Designing an antibody Fv against ribosomal protein bS20

An isoleucine near the end of an alanine-rich helix marks this site on bS20, a protein of the bacterial small ribosomal subunit.

Target sequence: MANTKSAAKRSRQSTIRHGRNSSILSALKNGQKKFRAAIAAGKLDEAKAEYVNVTSALDKAAKRGVIHQNSADRKKSVFNRALQPTKA

Starting design: VH: EVQLVQSGAEVKKPGSSVKVSCKASGGSFGNAPYSWVRQAPGQGLEWMGVIYRVVEFINYAQKFQGRVTITADESTSTAYMELSSLRSEDTAVYYCARQGFGRGGFDSWGQGTLVTVSS VL: NFMLTQPHSVSESPGKTVTISCTRSSGSSDSNLVQWYQQRPGSAPTTVIYEDDKRPSGVPDRFSGSIDSSSNSASLTISGLKTEDEADYYCQSLDTDTVIYVFGGGTKLTVL

The two are predicted to dock like this:
């Protein structure tokens, strides 16, 4: 019983948020794609520039509730670590 | 310098799958891209795909899309390549290679793993 | 994506100089840096040039790399050829727009 009511609530909330959140998720996905491609290609200066854009997009998405703040913080930390020189 | 040690040779039947491992030592495993490159007998090097674990990036060559799966386990510093629906033309030496030179250059290669696909 | 084209084979005498070409197709530029790998029979490739013209530690200075922007090509030059240089040589580059790694077809160097 509680599972059925909770599932119905989550379904309604998901439907409402999907229509509003789609453009935010798309922008975030595009920004992360640019960063990941730049860092994988070894374009460090470009990757640093895209990191600024990606962190802004992650913060915006978290503020809007599109993603959890903890997820945004984890991604920012992981992406920043990829920019740091590897210690030999 | 990072050292890459791959799993041993395998003999497989057509239609089966193979999973090759590549264990890295010396250096940060997850903070570098790892590629899989194969070489059929008498043929050139053929890039299959790349994983950059730290930034959650994976990409595959079009030819292998749908048949290849590249994964990594950071706790064991090991990358994996699984190729499914094997056929005789998949007989090759499979190499892992680490991108340590910043603009797409491989600085370390595994010793290679021979996979033979025969009836 | 772009392609890398190499001659199938080249040969030259010991002590001489050989140049192996690697021509980039349309859709690539000098920002697609070129690596060169040596592969002796039965062995894994090893890097002899990275980022167009840089040598890894331990690679002799008789190996050099260069770029000709007007022909959109790279070259590996090996001077003072030794019989131990007999190997297959591959150029490689990264398509930075798609993150696809591209190899040339390879060049068999014979030292006669």
């Amino acid at each position: 019983m509680a599972n059925t009511k909770s599932a119905a609530k989550r379904s309604r909330q998901s439907t409402i948020r999907h229509g509003r959140n789609s453009s935010i998720l798309s922008a975030l996905k595009n920004g992360q794609k640019k960063f990941r491609a730049a860092i994988a290609a070894g374009k460090l200066d470009e990757a640093k520039a895209e990191y600024v854009n990606v962190t802004s997009a992650l913060d915006k998405a978290a503020k809007r509730g599109v993603i959890h703040q903890n997820s945004a913080d984890r991604k920012k930390s992981v992406f920043n670590r990829a920019l740091q020189p590897t210690k030999a | 310098e990072v050292q890459l040690v791959q799993s041993g040779a395998e003999v497989k039947k057509p239609g089966s799958s193979v999973k090759v491992s590549c264990k890295a030592s010396g250096g940060s495993f997850g903070n570098a891209p790892y590629s899989w490159v194969r070489q059929a007998p008498g043929q050139g090097l053929e890039w299959m795909g790349v994983i950059y674990r730290v930034v959650e990036f994976i990409n595959y060559a079009q030819k292998f899309q749908g048949r290849v799966t590249i994964t990594a386990d950071e706790s064991t510093s090991t990358a994996y390549m699984e190729l499914s629906s094997l056929r005789s033309e998949d007989t090759a030496v499979y190499y892992c290679a680490r991108q340590g030179f910043g603009r797409g250059g491989f600085d370390s290669w595994g010793q290679g793993t021979l996979v033979t696909v025969s009836s | 994506n772009f392609m890398l084209t190499q001659p199938h084979s080249v040969s030259e005498s010991p002590g001489k100089t050989v140049t192996i070409s690697c021509t980039r197709s349309s859709g690539s530029s000098d920002s697609n840096l070129v690596q060169w790998y040596q592969q002796r029979p039965g062995s894994a490739p090893t890097t002899v040039i990275y980022e167009d013209d840089k040598r890894p530690s331990g690679v002799p200075d008789r190996f050099s790399g260069s770029i000709d922007s007007s022909s959109n090509s790279a070259s590996l030059t090996i001077s003072g050829l030794k019989t131990e240089d007999e190997a297959d040589y591959y150029c490689q580059s990264l398509d930075t727009d798609t993150v696809i790694y591209v190899f040339g077809g390879g060049t068999k160097l014979t030292v006669l």

All structures and outcomes here come from computation rather than measurement, so real binding may differ. HC and LC mark the binder's heavy and light chains, each numbered sequentially rather than by an antibody scheme.

At the start, HC Tyr52, Val54, Val55 and Phe57 in CDR-H2 cover a patch that includes target Arg36, Ile39, Ala40, Val78 and Ala82. HC Glu56 forms salt bridges with target Arg36 and Lys75, while CDR-L3 rests on target Ala40, Ala41 and Lys43. Each candidate is made from the incumbent, the best design so far, and compared with it.

1. What does HC V54L do? The predicted effect is positive, and the candidate becomes the incumbent. Leucine keeps valine's contacts with target Val78 and Ala82 and adds Arg81, probably because its longer side chain reaches further along the helix. Elsewhere, HC Phe57 picks up target Ala37, and HC Arg103 hydrogen-bonds to the backbone of target Gly42.

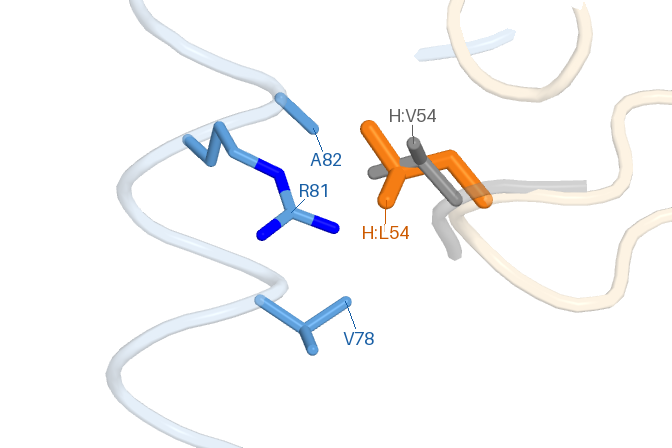
HC V54L, with the old side chain in gray, the new one in orange, and target Val78, Arg81 and Ala82 in blue. Here and below, any dashes link polar atoms that lie close in one sampled model; some don't hold up in repeat predictions, and the text doesn't count them.

2. How do HC N31K, L54E and F57P fare together? The candidate ranks far lower and is dropped. In the incumbent, HC Asn31 grazes target Arg81, Ala82 and Thr86, HC Leu54 lies on the helix around Ala82, and HC Phe57 covers target Arg36, Ala37 and Ala40. The variant cannot be placed reliably. Adding charge at a nonpolar contact or losing the aromatic ring could each hurt, but the causes cannot be separated.

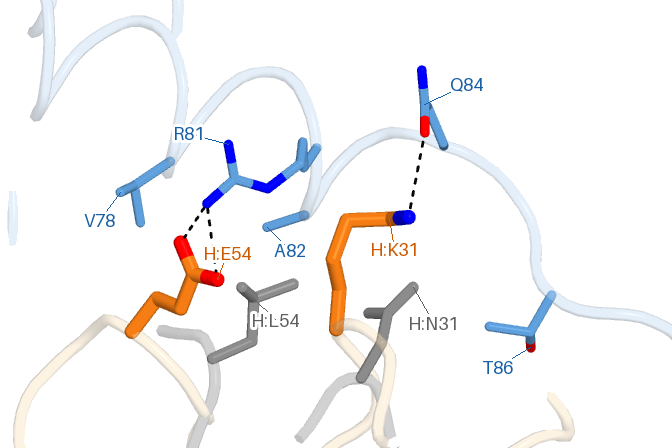
HC L54E and N31K beside target Val78, Arg81, Ala82, Gln84 and Thr86.

3. What comes of LC V99Y in CDR-L3? The predicted effect is strongly negative, so valine stays. It sits against target Ala40 and Ala41, whereas the tyrosine variant has no dependable binding geometry. Alanines let a partner come close, which may leave too little room for a ring.

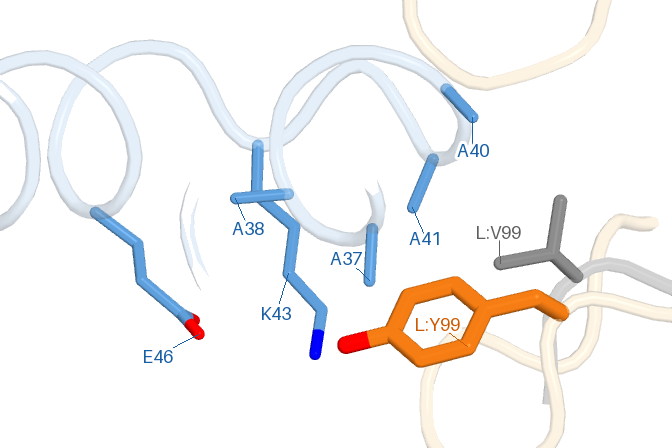
LC V99Y with target Ala37, Ala38, Ala40, Ala41, Lys43 and Glu46.

4. Where do HC N31S, HC L54W and LC L94Y leave the design? It ranks far lower, and none is kept. Besides altering a glancing contact in CDR-H1, the candidate puts large aromatics in place of the leucines on target Ala82 and Ala41. Crowding is plausible, but the modelled complex is too uncertain to show it or to single out a mutation.

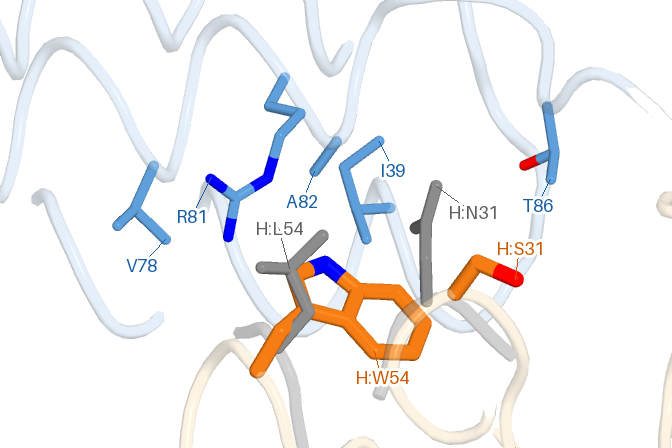
HC L54W and N31S laid onto the earlier design's pose, near target Ile39, Val78, Arg81, Ala82 and Thr86.

5. What about HC L54D alone? This candidate ranks far below the incumbent and is discarded. Leucine's packing on target Val78, Arg81 and Ala82 gives way to an unresolved interface. Aspartate might seem a partner for the arginine, but a short, charged side chain probably pays heavily for shedding water against valine and alanine.

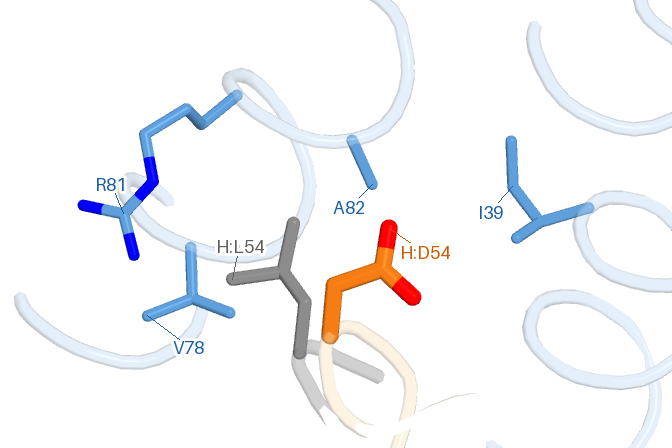
HC L54D laid onto the earlier design's pose, near target Ile39, Val78, Arg81 and Ala82.

6. What follows from HC N31I, HC F57M and LC V99I? The predicted effect is negative, and the incumbent stands. HC Asn31 has only a light touch, while HC Phe57 and LC Val99 both press on the target helix carrying Ala40. All the replacements are nonpolar, so shape may matter, but without a trustworthy pose the contacts cannot explain the loss.

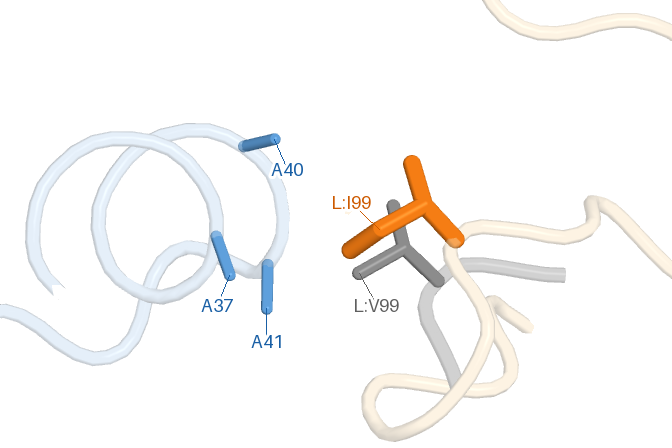
LC V99I beside target Ala37, Ala40 and Ala41.

7. How does LC L94M compare? It ranks higher and is carried forward. Methionine rests on target Ala41 just as leucine does. HC Tyr52 gains contact with target Ala40, and HC Arg103 loses its hydrogen bond to target Gly42. An unbranched, flexible chain may settle more easily here, though the contacts offer no clear reason.

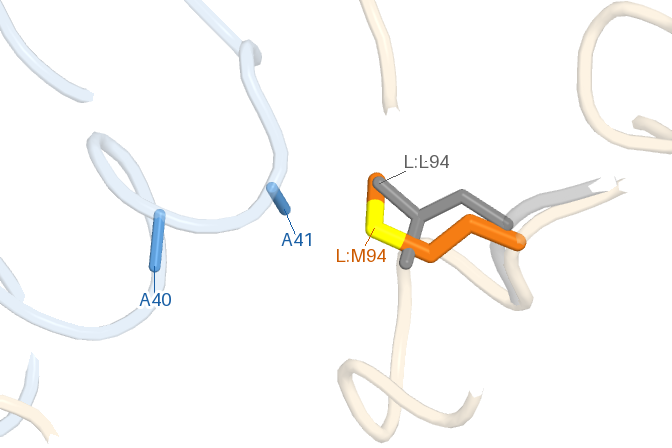
LC L94M next to target Ala40 and Ala41.

8. What happens with HC P33L, Y52H and R103F? The predicted effect is positive, and all three enter the incumbent. HC Leu33 reaches target Ala40, where proline has no lasting contact. HC His52 keeps tyrosine's contact with target Ile39 but gives up Ala40, and HC Phe103 lacks arginine's contact with target Gly42. HC Asn31 now meets target Ala82 and hydrogen-bonds to the backbone of Arg81 and Gln84, while HC Glu56 loses its salt bridge to target Arg36. A closer CDR-H1 may outweigh those losses, but the credit belongs to the set.

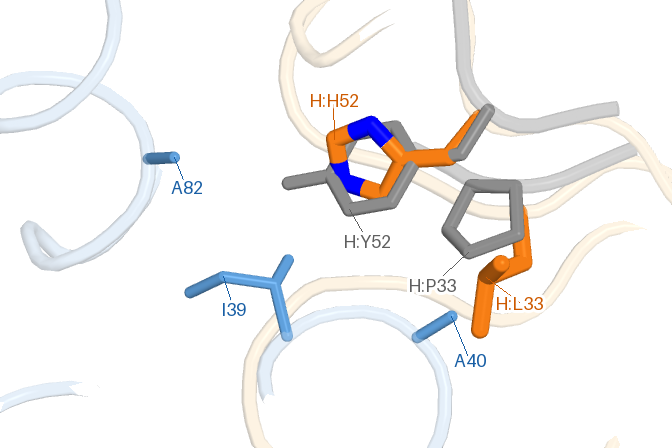
HC Y52H and P33L with target Ile39, Ala40 and Ala82.

9. How does the design respond to HC L54I, V55Y and F101L? It ranks far lower, so the mutations are set aside. Each alters an existing contact: HC Leu54 by target Val78, HC Val55 on target Arg36 and Ile39, and HC Phe101 on target Leu83, Gln84 and Pro85. No reliable arrangement emerges afterward. Tyrosine may be too bulky, although either other change could contribute.

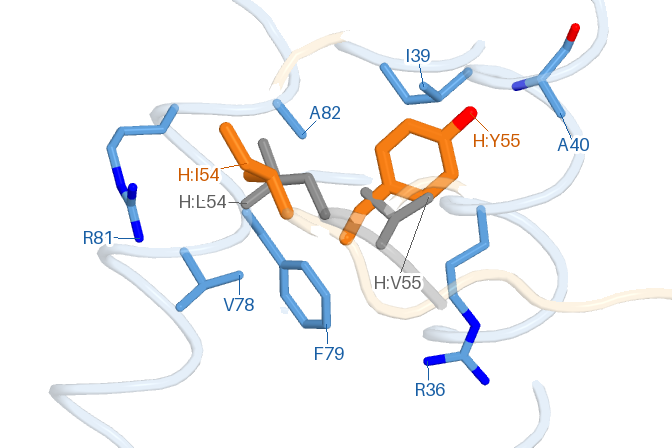
HC V55Y and L54I among target Arg36, Ile39, Val78, Phe79, Arg81 and Ala82.

10. What is the result of HC V55L with LC L33Y and P56A? The candidate ranks higher and takes over as incumbent. The pose shifts, and HC Leu55 trades valine's packing and backbone hydrogen bond at target Arg36 for a nonpolar cluster of Phe35, Ile39, Phe79 and Ala82. LC Tyr33 makes a new contact with target Lys43, while LC position 56 has no steady contact before or after. HC Leu33 adds target Ile39, LC Met94 adds target Ala40, and HC Gln99 hydrogen-bonds to that alanine's backbone, as HC His52 and Phe57 lose contacts. Leucine's fit in the cluster is a plausible cause, but it is not tested alone.

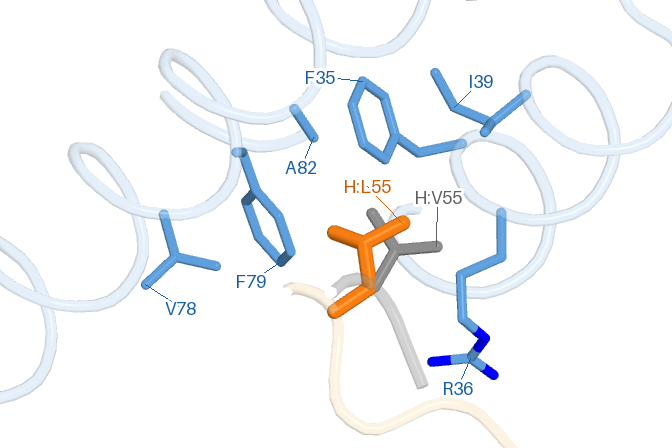
HC V55L with target Phe35, Arg36, Ile39, Val78, Phe79 and Ala82.

11. What do HC L54Q, HC F101V and LC S31K bring? The predicted effect is about neutral, and they are not adopted. Unlike leucine, HC Gln54 only brushes target Val78. HC Val101 leaves target Leu44 and Leu83 but gains Ile39 and backbone hydrogen bonding with Thr86. LC Lys31 retains serine's backbone hydrogen bond to target Lys43. Gains may offset losses, and uncharged glutamine seems tolerable in this setting.

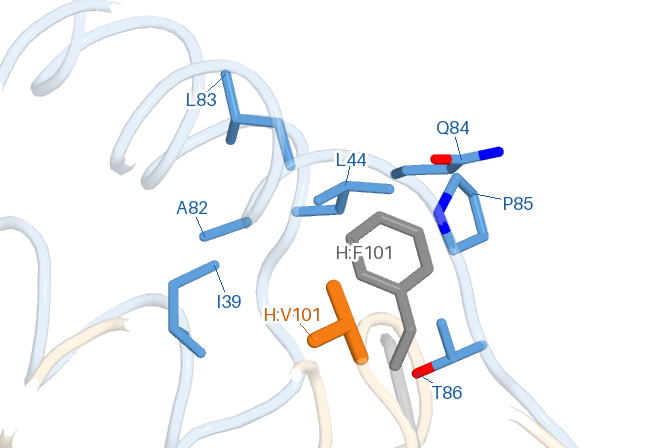
HC F101V near target Ile39, Leu44, Leu83, Gln84, Pro85 and Thr86.

12. Where does HC H52L rank? It comes out roughly level, so histidine remains. Histidine skims target Ile39, and leucine skims Ile39 and Arg36. Elsewhere, HC Asn31 exchanges some hydrogen bonds for others. HC position 52 appears peripheral in this pose, which could explain why either residue serves.

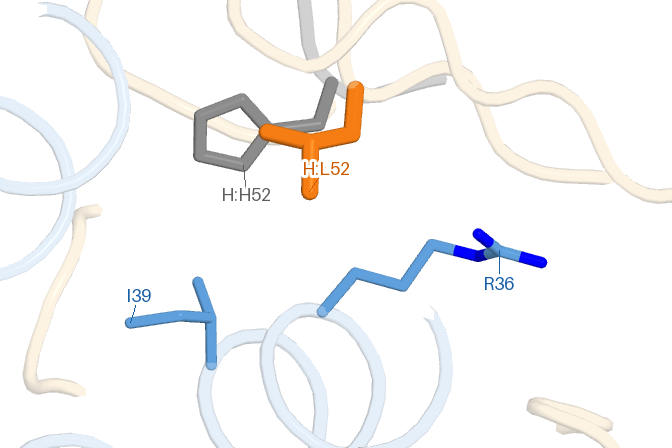
HC H52L beside target Arg36 and Ile39.

13. And HC F57Y, HC F103I and LC T96S? The ranking hardly moves, and the incumbent is retained. HC Tyr57 lies on target Arg36 as phenylalanine does. HC position 103 stays at the fringe of target Ala40 and Gly42, and LC Ser96 keeps a faint touch on target Ala37 while losing one on Ala41. Preserving the ring and changing only marginal contacts probably disturbs little.

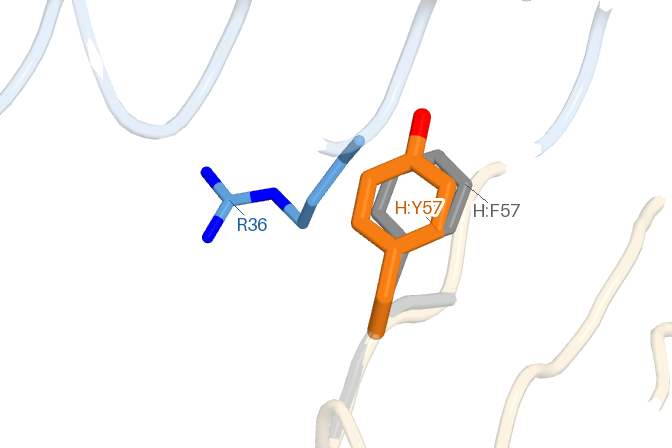
HC F57Y next to target Arg36.

14. What does HC F101W do in CDR-H3? Its predicted effect is essentially neutral, and phenylalanine is kept. Both rings cover target Leu44, Leu83, Gln84 and Pro85, suggesting room for either. Tryptophan also hydrogen-bonds to the target backbone from Ala82 to Gln84, and the contacts do not explain why this earns nothing.

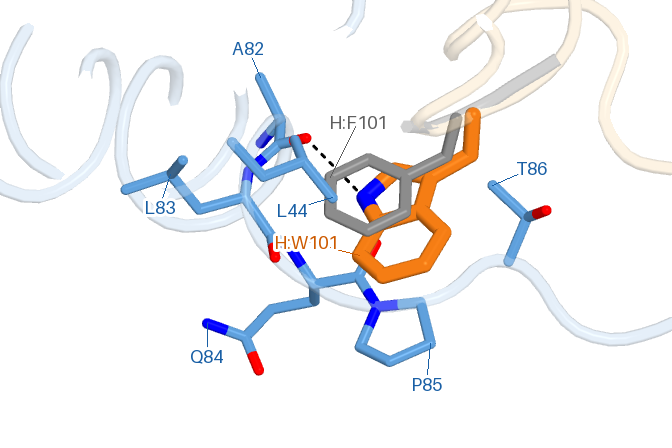
HC F101W with target Leu44, Ala82, Leu83, Gln84 and Pro85.

15. How do HC H52V, HC L54I and LC T96W turn out? Together they rank far lower and are left behind. HC Val52 loses the slight touch on target Ile39, and HC Ile54 holds target Val78 but not Arg81 or Ala82. LC Trp96 spreads over target Ala37, Ala38 and Ala41, a surface threonine scarcely reaches. HC Asn31 loses its hydrogen bonds to the backbone of target Arg81 and Ala82. A looser fit on that helix may outweigh the new packing, though no single mutation can be blamed.

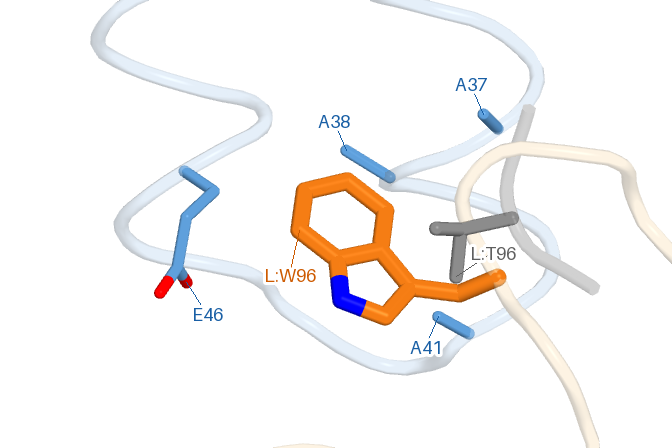
LC T96W beside target Ala37, Ala38, Ala41 and Glu46.

16. What is the effect of HC L55G, F101M and F103V? It is predicted to be strongly negative, and the incumbent holds. Glycine removes the side chain lying among target Phe35, Ile39, Phe79 and Ala82, methionine replaces the ring by target Pro85, and valine alters a marginal contact. The variant has no credible placement. Emptying the nonpolar cluster is a likely contributor, though it is not isolated.

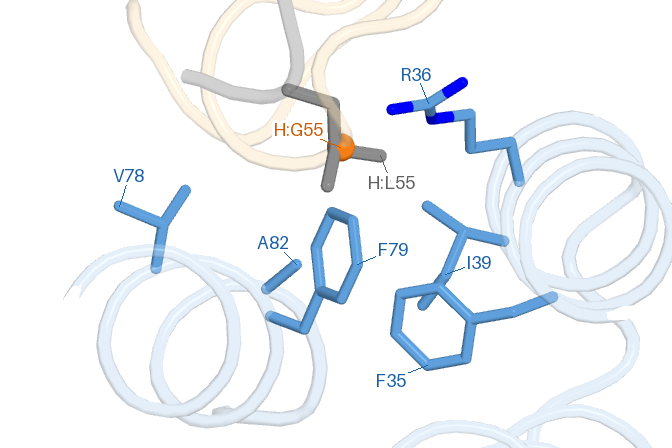
HC L55G with target Phe35, Arg36, Ile39, Val78, Phe79 and Ala82.

The best design overall is candidate 10, which ranks far higher than the start and has a confidently predicted interface. It carries HC P33L, Y52H, V54L, V55L and R103F, with LC L33Y, P56A and L94M.

Final design: VH: EVQLVQSGAEVKKPGSSVKVSCKASGGSFGNALYSWVRQAPGQGLEWMGVIHRLLEFINYAQKFQGRVTITADESTSTAYMELSSLRSEDTAVYYCARQGFGFGGFDSWGQGTLVTVSS VL: NFMLTQPHSVSESPGKTVTISCTRSSGSSDSNYVQWYQQRPGSAPTTVIYEDDKRASGVPDRFSGSIDSSSNSASLTISGLKTEDEADYYCQSMDTDTVIYVFGGGTKLTVL

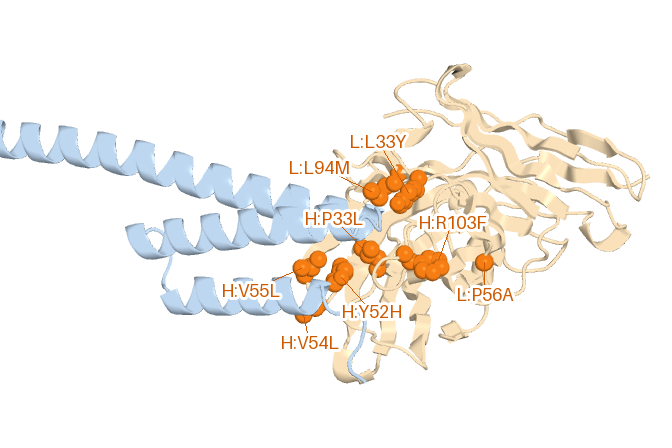
The whole final complex, with the target in pale blue, the binder in pale orange, and side chains that differ from the start as orange spheres.

What does this target want from a binder? The predictions favor medium-sized nonpolar side chains on its helices: HC Leu54 along target Val78, Arg81 and Ala82, HC Leu55 among target Phe35, Ile39 and Phe79, HC Leu33 on target Ile39 and Ala40, and LC Met94 over target Ala40 and Ala41. Of these, only HC Leu54 and LC Met94 are supported by single mutations.

Around that core, the favored design has aromatic rings at HC 57 on target Arg36, HC 101 by target Leu44 and Pro85, and LC 33 on target Lys43, while HC Asn31 and Gln99 hydrogen-bond to the target backbone. Tyrosine is tolerated at HC 57, and HC 101 accepts tryptophan or, in one combination, valine.

The predictions argue most directly against aspartate at HC 54 and tyrosine in place of the small LC Val99. Combined mutations also cast doubt on glutamate, tryptophan or isoleucine at HC 54, and on glycine or tyrosine at HC 55. Extra contacts or hydrogen bonds do not by themselves ensure stronger predicted binding.